The target was a PaaI family thioesterase from Ignisphaera, possibly a single domain of it: MTESQTLTESIPAAFKDSLKVKEFREDKTNNCIELVYDFSHDLLDQYGNIHGSVLALLSIIAAESIARMQIFSDEYLVAISHTINFISQPDTLGDLELRSCVIGKGGRVIHVQTAISCHGKEIANALTMFIAEQSA

The starting design was a 79-residue minibinder: MSPSELKEFREELFEDALPGIFKLLSSFPSGEYDQVDIIFLPDEVFVTLTSIDDDGDESVEYYVIYPETMEIEQVEVES

Modelled complex:
Amino acid sequence: MTESQTLTESIPAAFKDSLKVKEFREDKTNNCIELVYDFSHDLLDQYGNIHGSVLALLSIIAAESIARMQIFSDEYLVAISHTINFISQPDTLGDLELRSCVIGKGGRVIHVQTAISCHGKEIANALTMFIAEQSA
Amino acid sequence: MSPSELKEFREELFEDALPGIFKLLSSFPSGEYDQVDIIFLPDEVFVTLTSIDDDGDESVEYYVIYPETMEIEQVEVES
């Protein structure tokens, strides 16, 4: 579970024990990664819906992870923008499945799309833009 | 990149901005907004929250987050 603990260290302390990476997989053919987070009731708001803050956070982290794989060792990423659309609530609560893919790369700009699903139903979709910068 | 290397890079890239974004968005129940737009600027983070009602009418709120202090300010943007 070293991979899951590594990925969770970017999560705010309040959710560190609640957001545990169950799976991490790289799809090099399509320039994607896949992440599965174990479900926890701590992810729910007072109405029993998954917090939008959790979905936004996880999508930013996933997007950064795949974007990081696209740059050289003498570069670092600068996040520019992140747009997330909340599409639906899951019919049945369960693990959160994320798939983040590079959908465009031009010059130093990297575009990433992230889909978040629960039991195969898409609940949110995000688009993230980064710039690769040279280290000093 | 290995999973352990992912930890290191994520901490460096998002250390200052992520807590503020999480704090702002956590102050709203799920479903309050349909779309969130986040713009990362050198000293601030600009957040637009968009909701669309059942009639298709849009309402928008704007916030600025100062990552260094964790201050969050609701702002007005002229249209």

The site had two main parts. The binder's first helix laid F14, L18, F22 and L25 along a largely nonpolar target helix bearing S53, V54, L57, I60 and E64. Its first strand paired with a target edge strand, with binder D34, V36, I38 and F40 making backbone hydrogen bonds to target F86, I84, H82 and I80. The binder loop between them reached target D45, Y47 and N49. Every structure and every effect on binding here was computed, and none was measured.

The first mutant was E11->M + L25->A. E11 had no stable contact, and L25 rested on target S53. Computed binding went down. M11 reached target S10 and P12, but A25 lost touch and the binder moved, pulling its F14 off target E64 and A79. The shorter side chain at 25 may have left the helix less well supported.

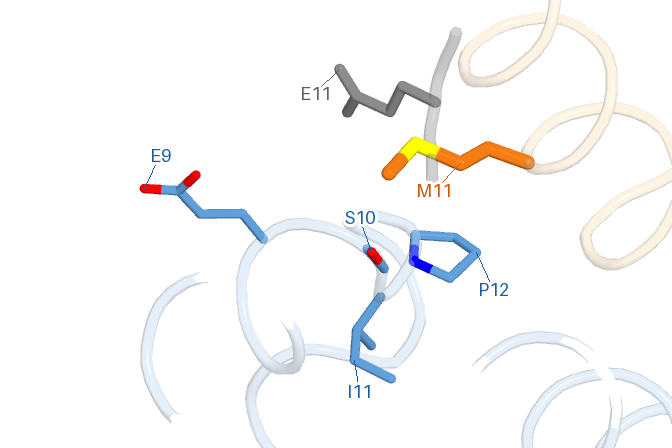
E11->M near target S10 and P12, with the old side chain gray, the new one orange and target residues blue. Only one of the repeated predictions is pictured each time, with dashes for its possible hydrogen bonds; a bond that most other predictions lack is treated as absent in the text.

In S30->H + V36->I + I39->F, the serine had hydrogen-bonded to target D45, I50 and Q89, V36 lay against target I84 and F86, and I39 grazed target I80 and S81. The combination was expected to hurt. I36 kept its contacts and F39 leaned on target S81, while H30 met only target Y47. Histidine was probably too bulky for the serine's polar niche.

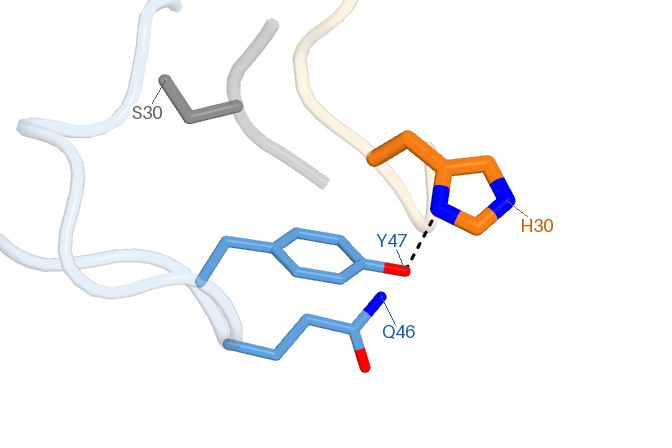
S30->H beside target Q46 and Y47.

K7->Y + Y33->R + Q35->H replaced a lysine with no lasting contact, a tyrosine skimming target F86 and a glutamine lying across target T83 and N85. This mutant was predicted to bind far more weakly. H35 retained only target N85, Y7 brushed target K16 and L19, and the binder was displaced. No single mutation could be blamed.

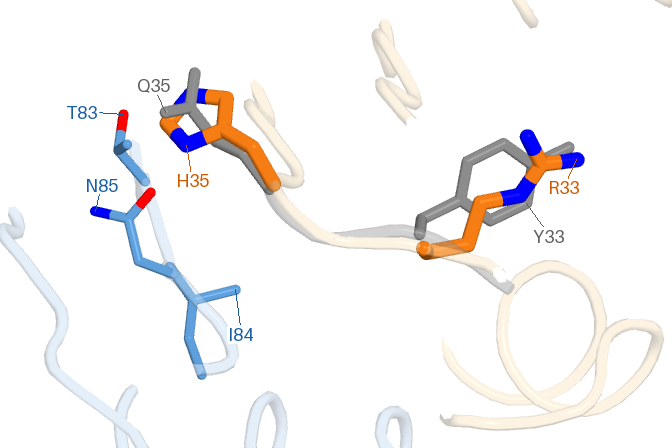
Q35->H and Y33->R with target T83, I84 and N85.

Next came R10->V + E11->D + I38->V. Neither helix residue held the target steadily, whereas I38 lay against target H82. Computed binding fell. V10 found target V78, D11 grazed target R68, and V38 kept the strand pairing, though binder F22 lost target V54. Valine and aspartate both favor helices less than the residues they replaced, which may have mattered.

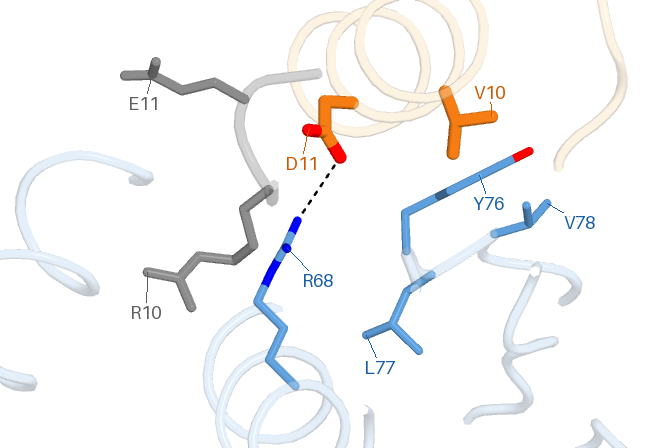
R10->V and E11->D near target R68, Y76 and V78.

L6->R + P29->E changed a leucine without stable contacts and a proline resting on target Y47. The pair was expected to help, and the mutant became the current lead. E29 stayed against target Y47 and hydrogen-bonded to it and to Q46, as proline's side chain cannot. R6 brushed target Y76, and binder R10 settled onto target V78. Either the loop or the helix could have supplied the gain.

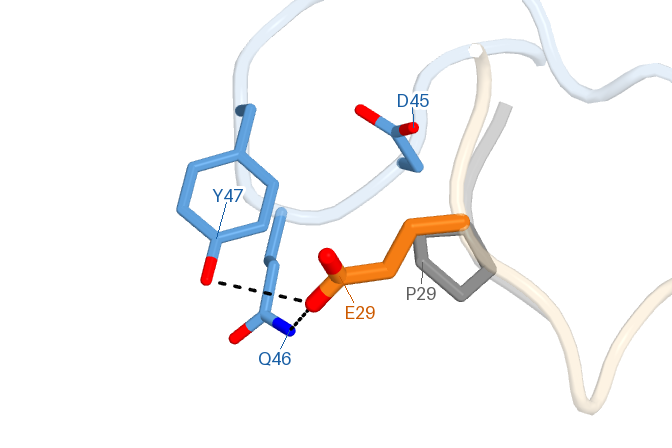
P29->E with target D45, Q46 and Y47.

On that background came P3->K + R6->S + F22->L. P3 touched target S135 and A136, R6 skimmed target Y76, and F22 sat among target F15, S53, V54 and L57. Predicted binding was weaker. K3 had no steady partner, L22 traded target V54 for P12, and binder K7, R10 and F14 each lost a contact. Both a looser helix tip and the missing aromatic ring were plausible causes.

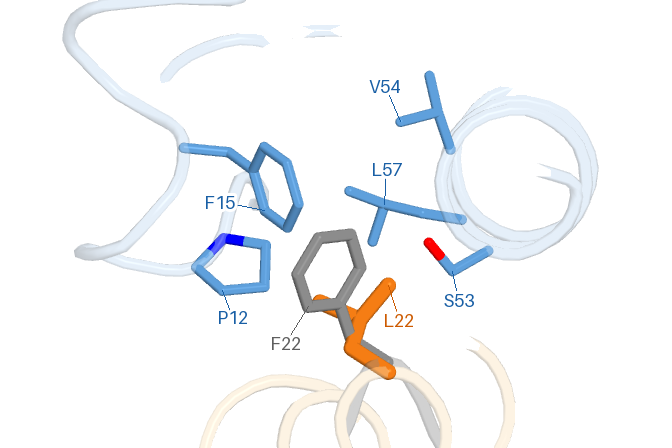
F22->L among target P12, F15, S53, V54 and L57.

F14->W + Y33->F altered the ring lying on target I60, E64 and A79 and the one now against target F86. Computed binding dropped. W14 no longer reached target A79, and F33 only grazed F86. The larger indole may have fitted poorly between the target's helix and strand.

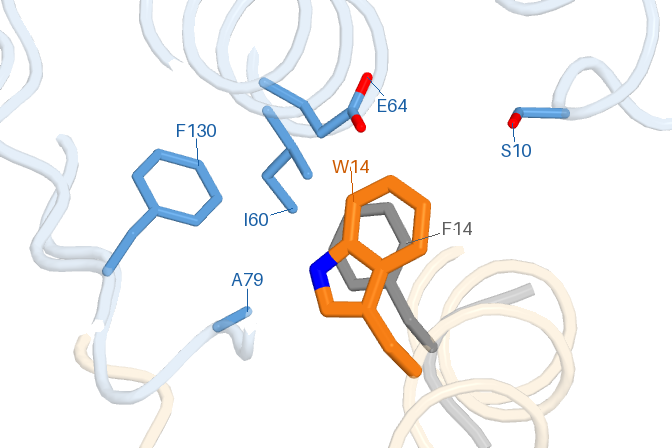
F14->W near target I60, E64 and A79.

In K7->F + Q35->T, the lysine had lain along target Y76 and S135, and the glutamine along target T83 and N85. The mutant was predicted to bind more weakly. T35 hydrogen-bonded to target N85, while F7 met a different patch, target F24, L35, I61 and S65, and the binder shifted. The new ring may have drawn the helix out of its seat.

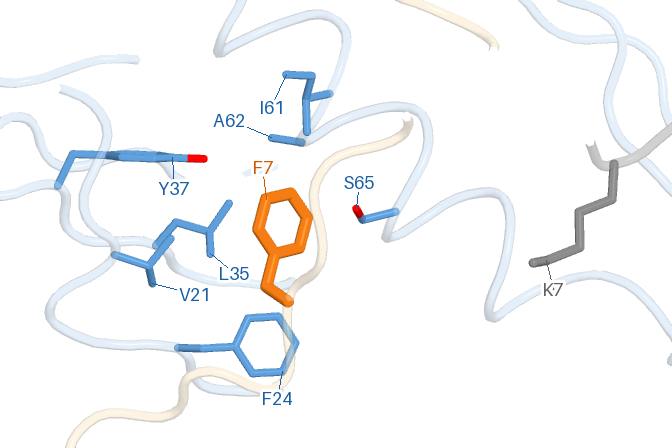
K7->F among target F24, L35, I61 and S65.

F22->Y + E29->A + I39->Q involved the ring near target F15 and L57, the glutamate bonded to target Q46 and Y47, and an isoleucine with only glancing contact. Computed binding was about unchanged, and the current lead stayed. Y22 kept its neighbors except target V54, and A29 still touched target Y47. An aromatic ring seemed sufficient at 22, and the E29 hydrogen bonds looked dispensable in this combination.

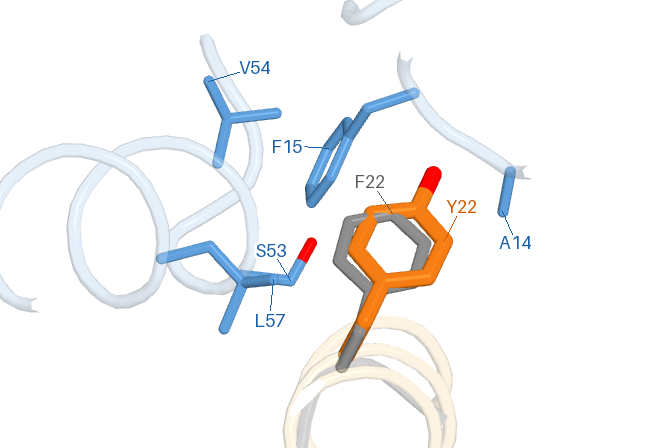
F22->Y with target F15, S53, V54 and L57.

L18->V + L25->E + I39->L followed. L18 covered target L57 and I60, L25 met target S53, and I39 skimmed the target strand. These mutations were expected to hurt badly. V18 fell short of target I60, and although E25 still touched target S53, binder S26 lost its hydrogen bond there. Reduced nonpolar cover and a charge at the interface probably both contributed.

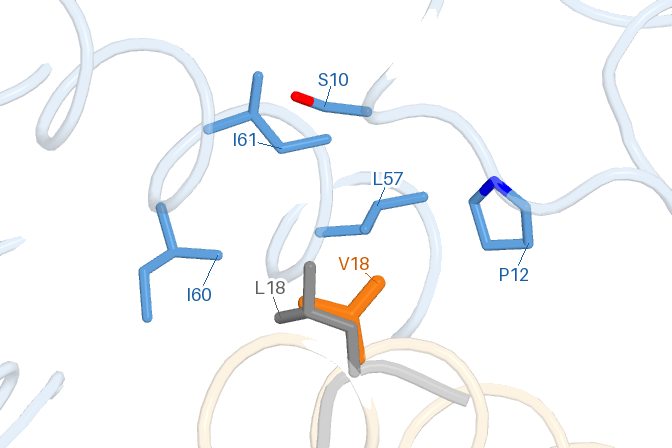
L18->V near target L57 and I60.

L25->R + V36->R replaced the leucine on target S53 and the valine paired with target I84 and touching F86. Computed binding fell steeply. The binder adopted a different placement, with R25 free and R36 forming a backbone pairing and a salt bridge with target E26. Long, charged side chains apparently did not suit the original nonpolar positions.

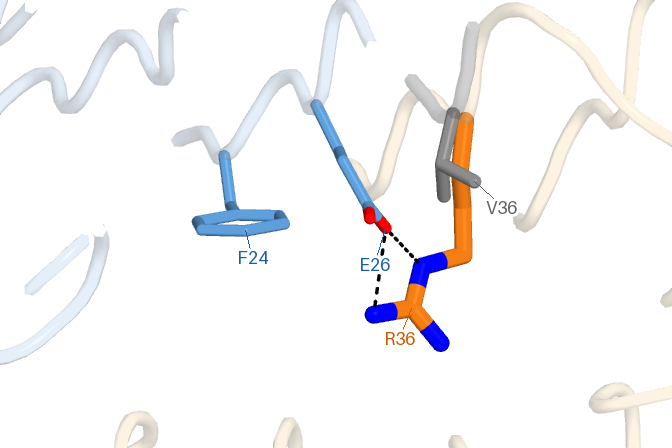
V36->R beside target F24 and E26.

Y33->W + D34->S + Q35->N changed consecutive residues, the first two meeting target F86 and the third target T83 and N85. Predicted binding held about level, leaving the current lead in place. W33 extended to target H51 and G52, N35 hydrogen-bonded to target I84 and N85, and S34 kept the backbone pairing. Lost contacts at binder L18, F22 and S26 may have offset these additions.

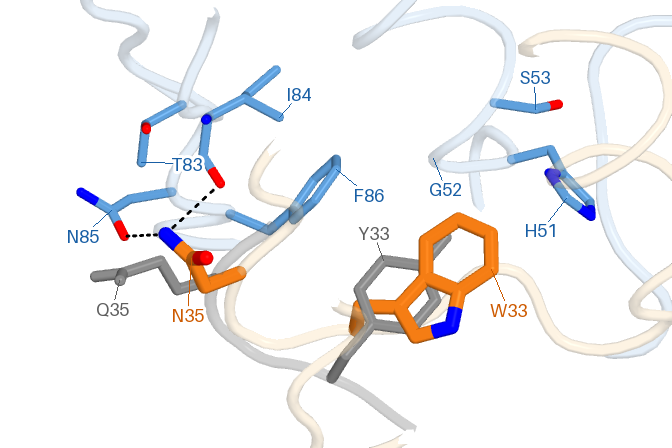
Q35->N and Y33->W near target H51, G52, I84, N85 and F86.

In R10->Y + L13->N + Y33->I, the arginine had rested on target Y76 and V78, L13 had no regular partner, and Y33 touched target F86. This mutant was predicted to bind more tightly and became the current lead. Y10 took over the arginine's contacts, N13 stayed free, I33 merely brushed target F86, and binder V36 regained target I84. Tyrosine may have suited the Y76 and V78 patch better, but its effect was not isolated.

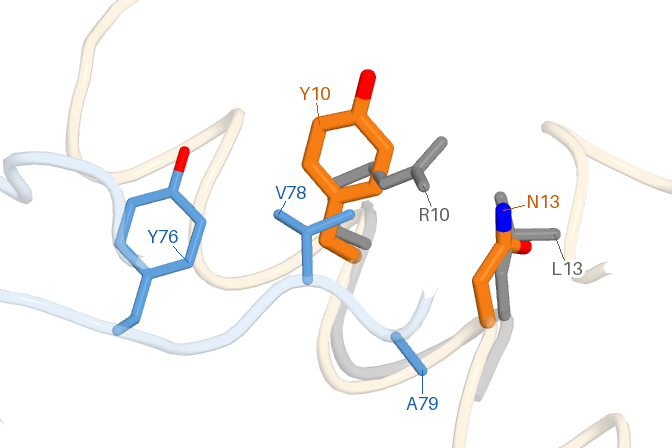
R10->Y and L13->N near target Y76, V78 and A79.

P3->L + I38->Y altered the proline at target A136 and the isoleucine paired with and lying on target H82. Computed binding went down sharply. The binder could not be placed with confidence, so there were no reliable contacts to read. A tyrosine crowding the strand junction was one possible explanation.

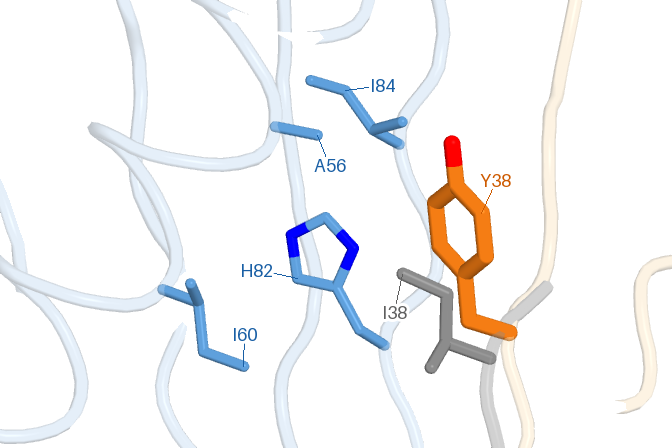
I38->Y with target A56, I60, H82 and I84.

Y10->F + L25->D removed the hydroxyl from the ring on target Y76 and V78 and replaced the leucine on target S53. The mutant was predicted to bind much more weakly. The binder moved, F10 lost its hold, D25 only skimmed target H51 to S53, and binder F14, L18 and F22 each shed a contact. Charge at 25 was again suspect, though the hydroxyl may also have counted.

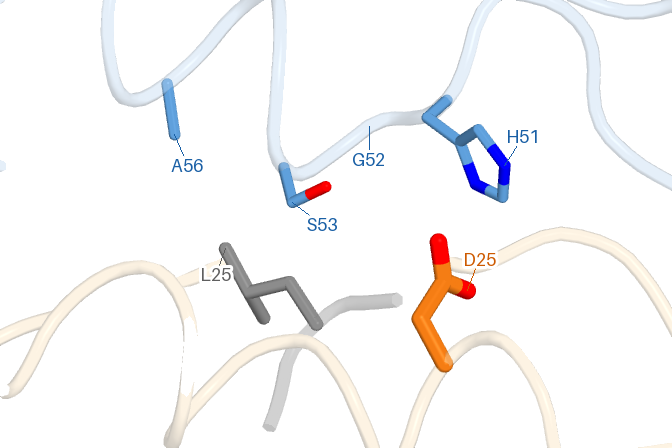
L25->D near target H51, G52 and S53.

For P3->K + F14->Y + Q35->R, the old partners were target A136, the I60, E64 and A79 patch, and T83 with N85, respectively. Computed binding declined. K3 lost contact, R35 kept the glutamine's partners, and binder Y10 left target Y76. Like tryptophan before it, Y14 missed target A79, suggesting little room for anything beyond phenylalanine.

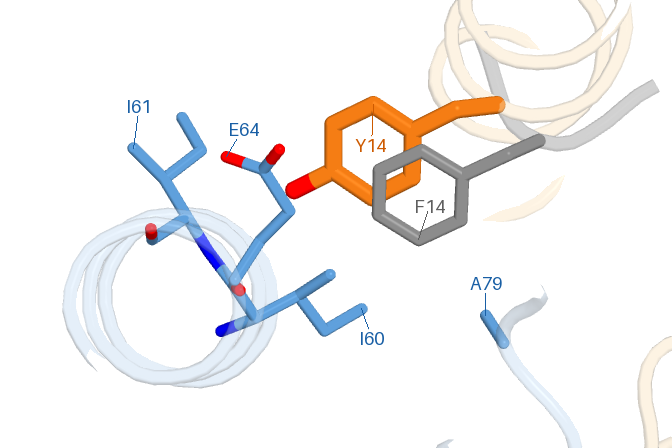
F14->Y near target I60, E64 and A79.

Y10->G + L18->F + F22->Q changed the helix residues on target Y76 and V78, on L57 and I60, and on F15, S53, V54 and L57. They were expected to hurt greatly. F18 added target P12 and I61, but G10 touched nothing steadily, Q22 lost target V54 and L57, and the binder slid. Losing the rings at 10 and 22, with a helix-weakening glycine, probably outweighed the added contacts.

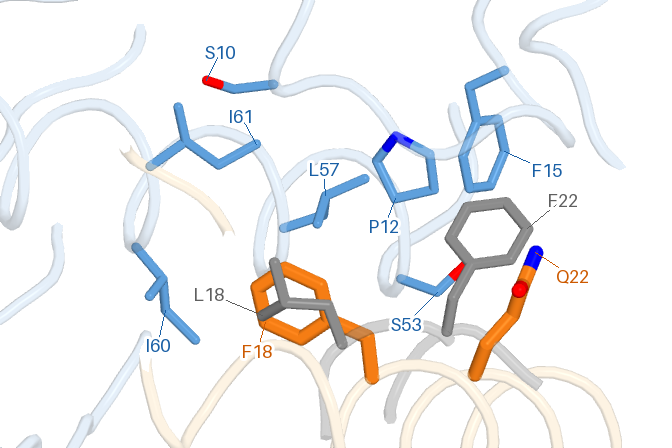
F22->Q and L18->F near target P12, F15, S53, L57, I60 and I61.

The best design carried L6->R + R10->Y + L13->N + P29->E + Y33->I. It was predicted to bind more tightly than the start, with a confidently modelled interface: MSPSERKEFYEENFEDALPGIFKLLSSFESGEIDQVDIIFLPDEVFVTLTSIDDDGDESVEYYVIYPETMEIEQVEVES

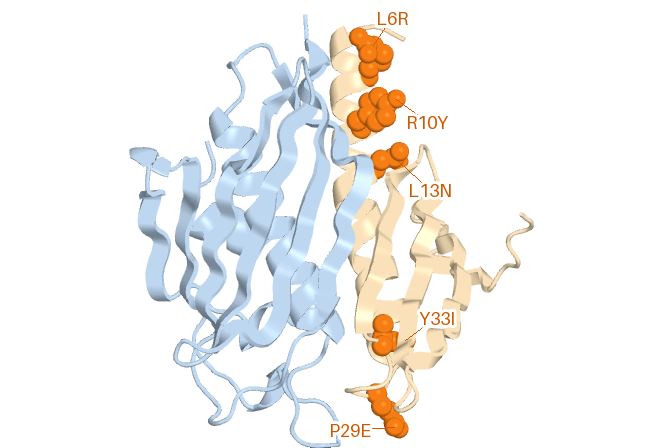
The final complex, with the target pale blue, the binder pale orange and the changed side chains as orange spheres.

Overall, the predictions favored a nonpolar helix face combined with edge-strand pairing, although mutations always came in groups, so single-position preferences remained inferences. On the binder helix, they favored tyrosine at 10 against target Y76 and V78, phenylalanine at 14 reaching target I60 and A79, leucines at 18 and 25, and an aromatic ring at 22 by target F15 and L57. In the loop, they favored the small, hydrogen-bonding S30 near target D45 and N49, while 29 accepted glutamate or alanine. On the strand, they favored V36 and I38, with backbone pairing to target I80 through F86 intact.

The mutations to avoid, by these predictions, were charges at binder 25 or 36, larger rings at 14, aromatics at 7 or 38, and loss of the ring at 22. New contacts did not reliably raise computed binding, and it fell in every mutant that moved the binder from its original seat.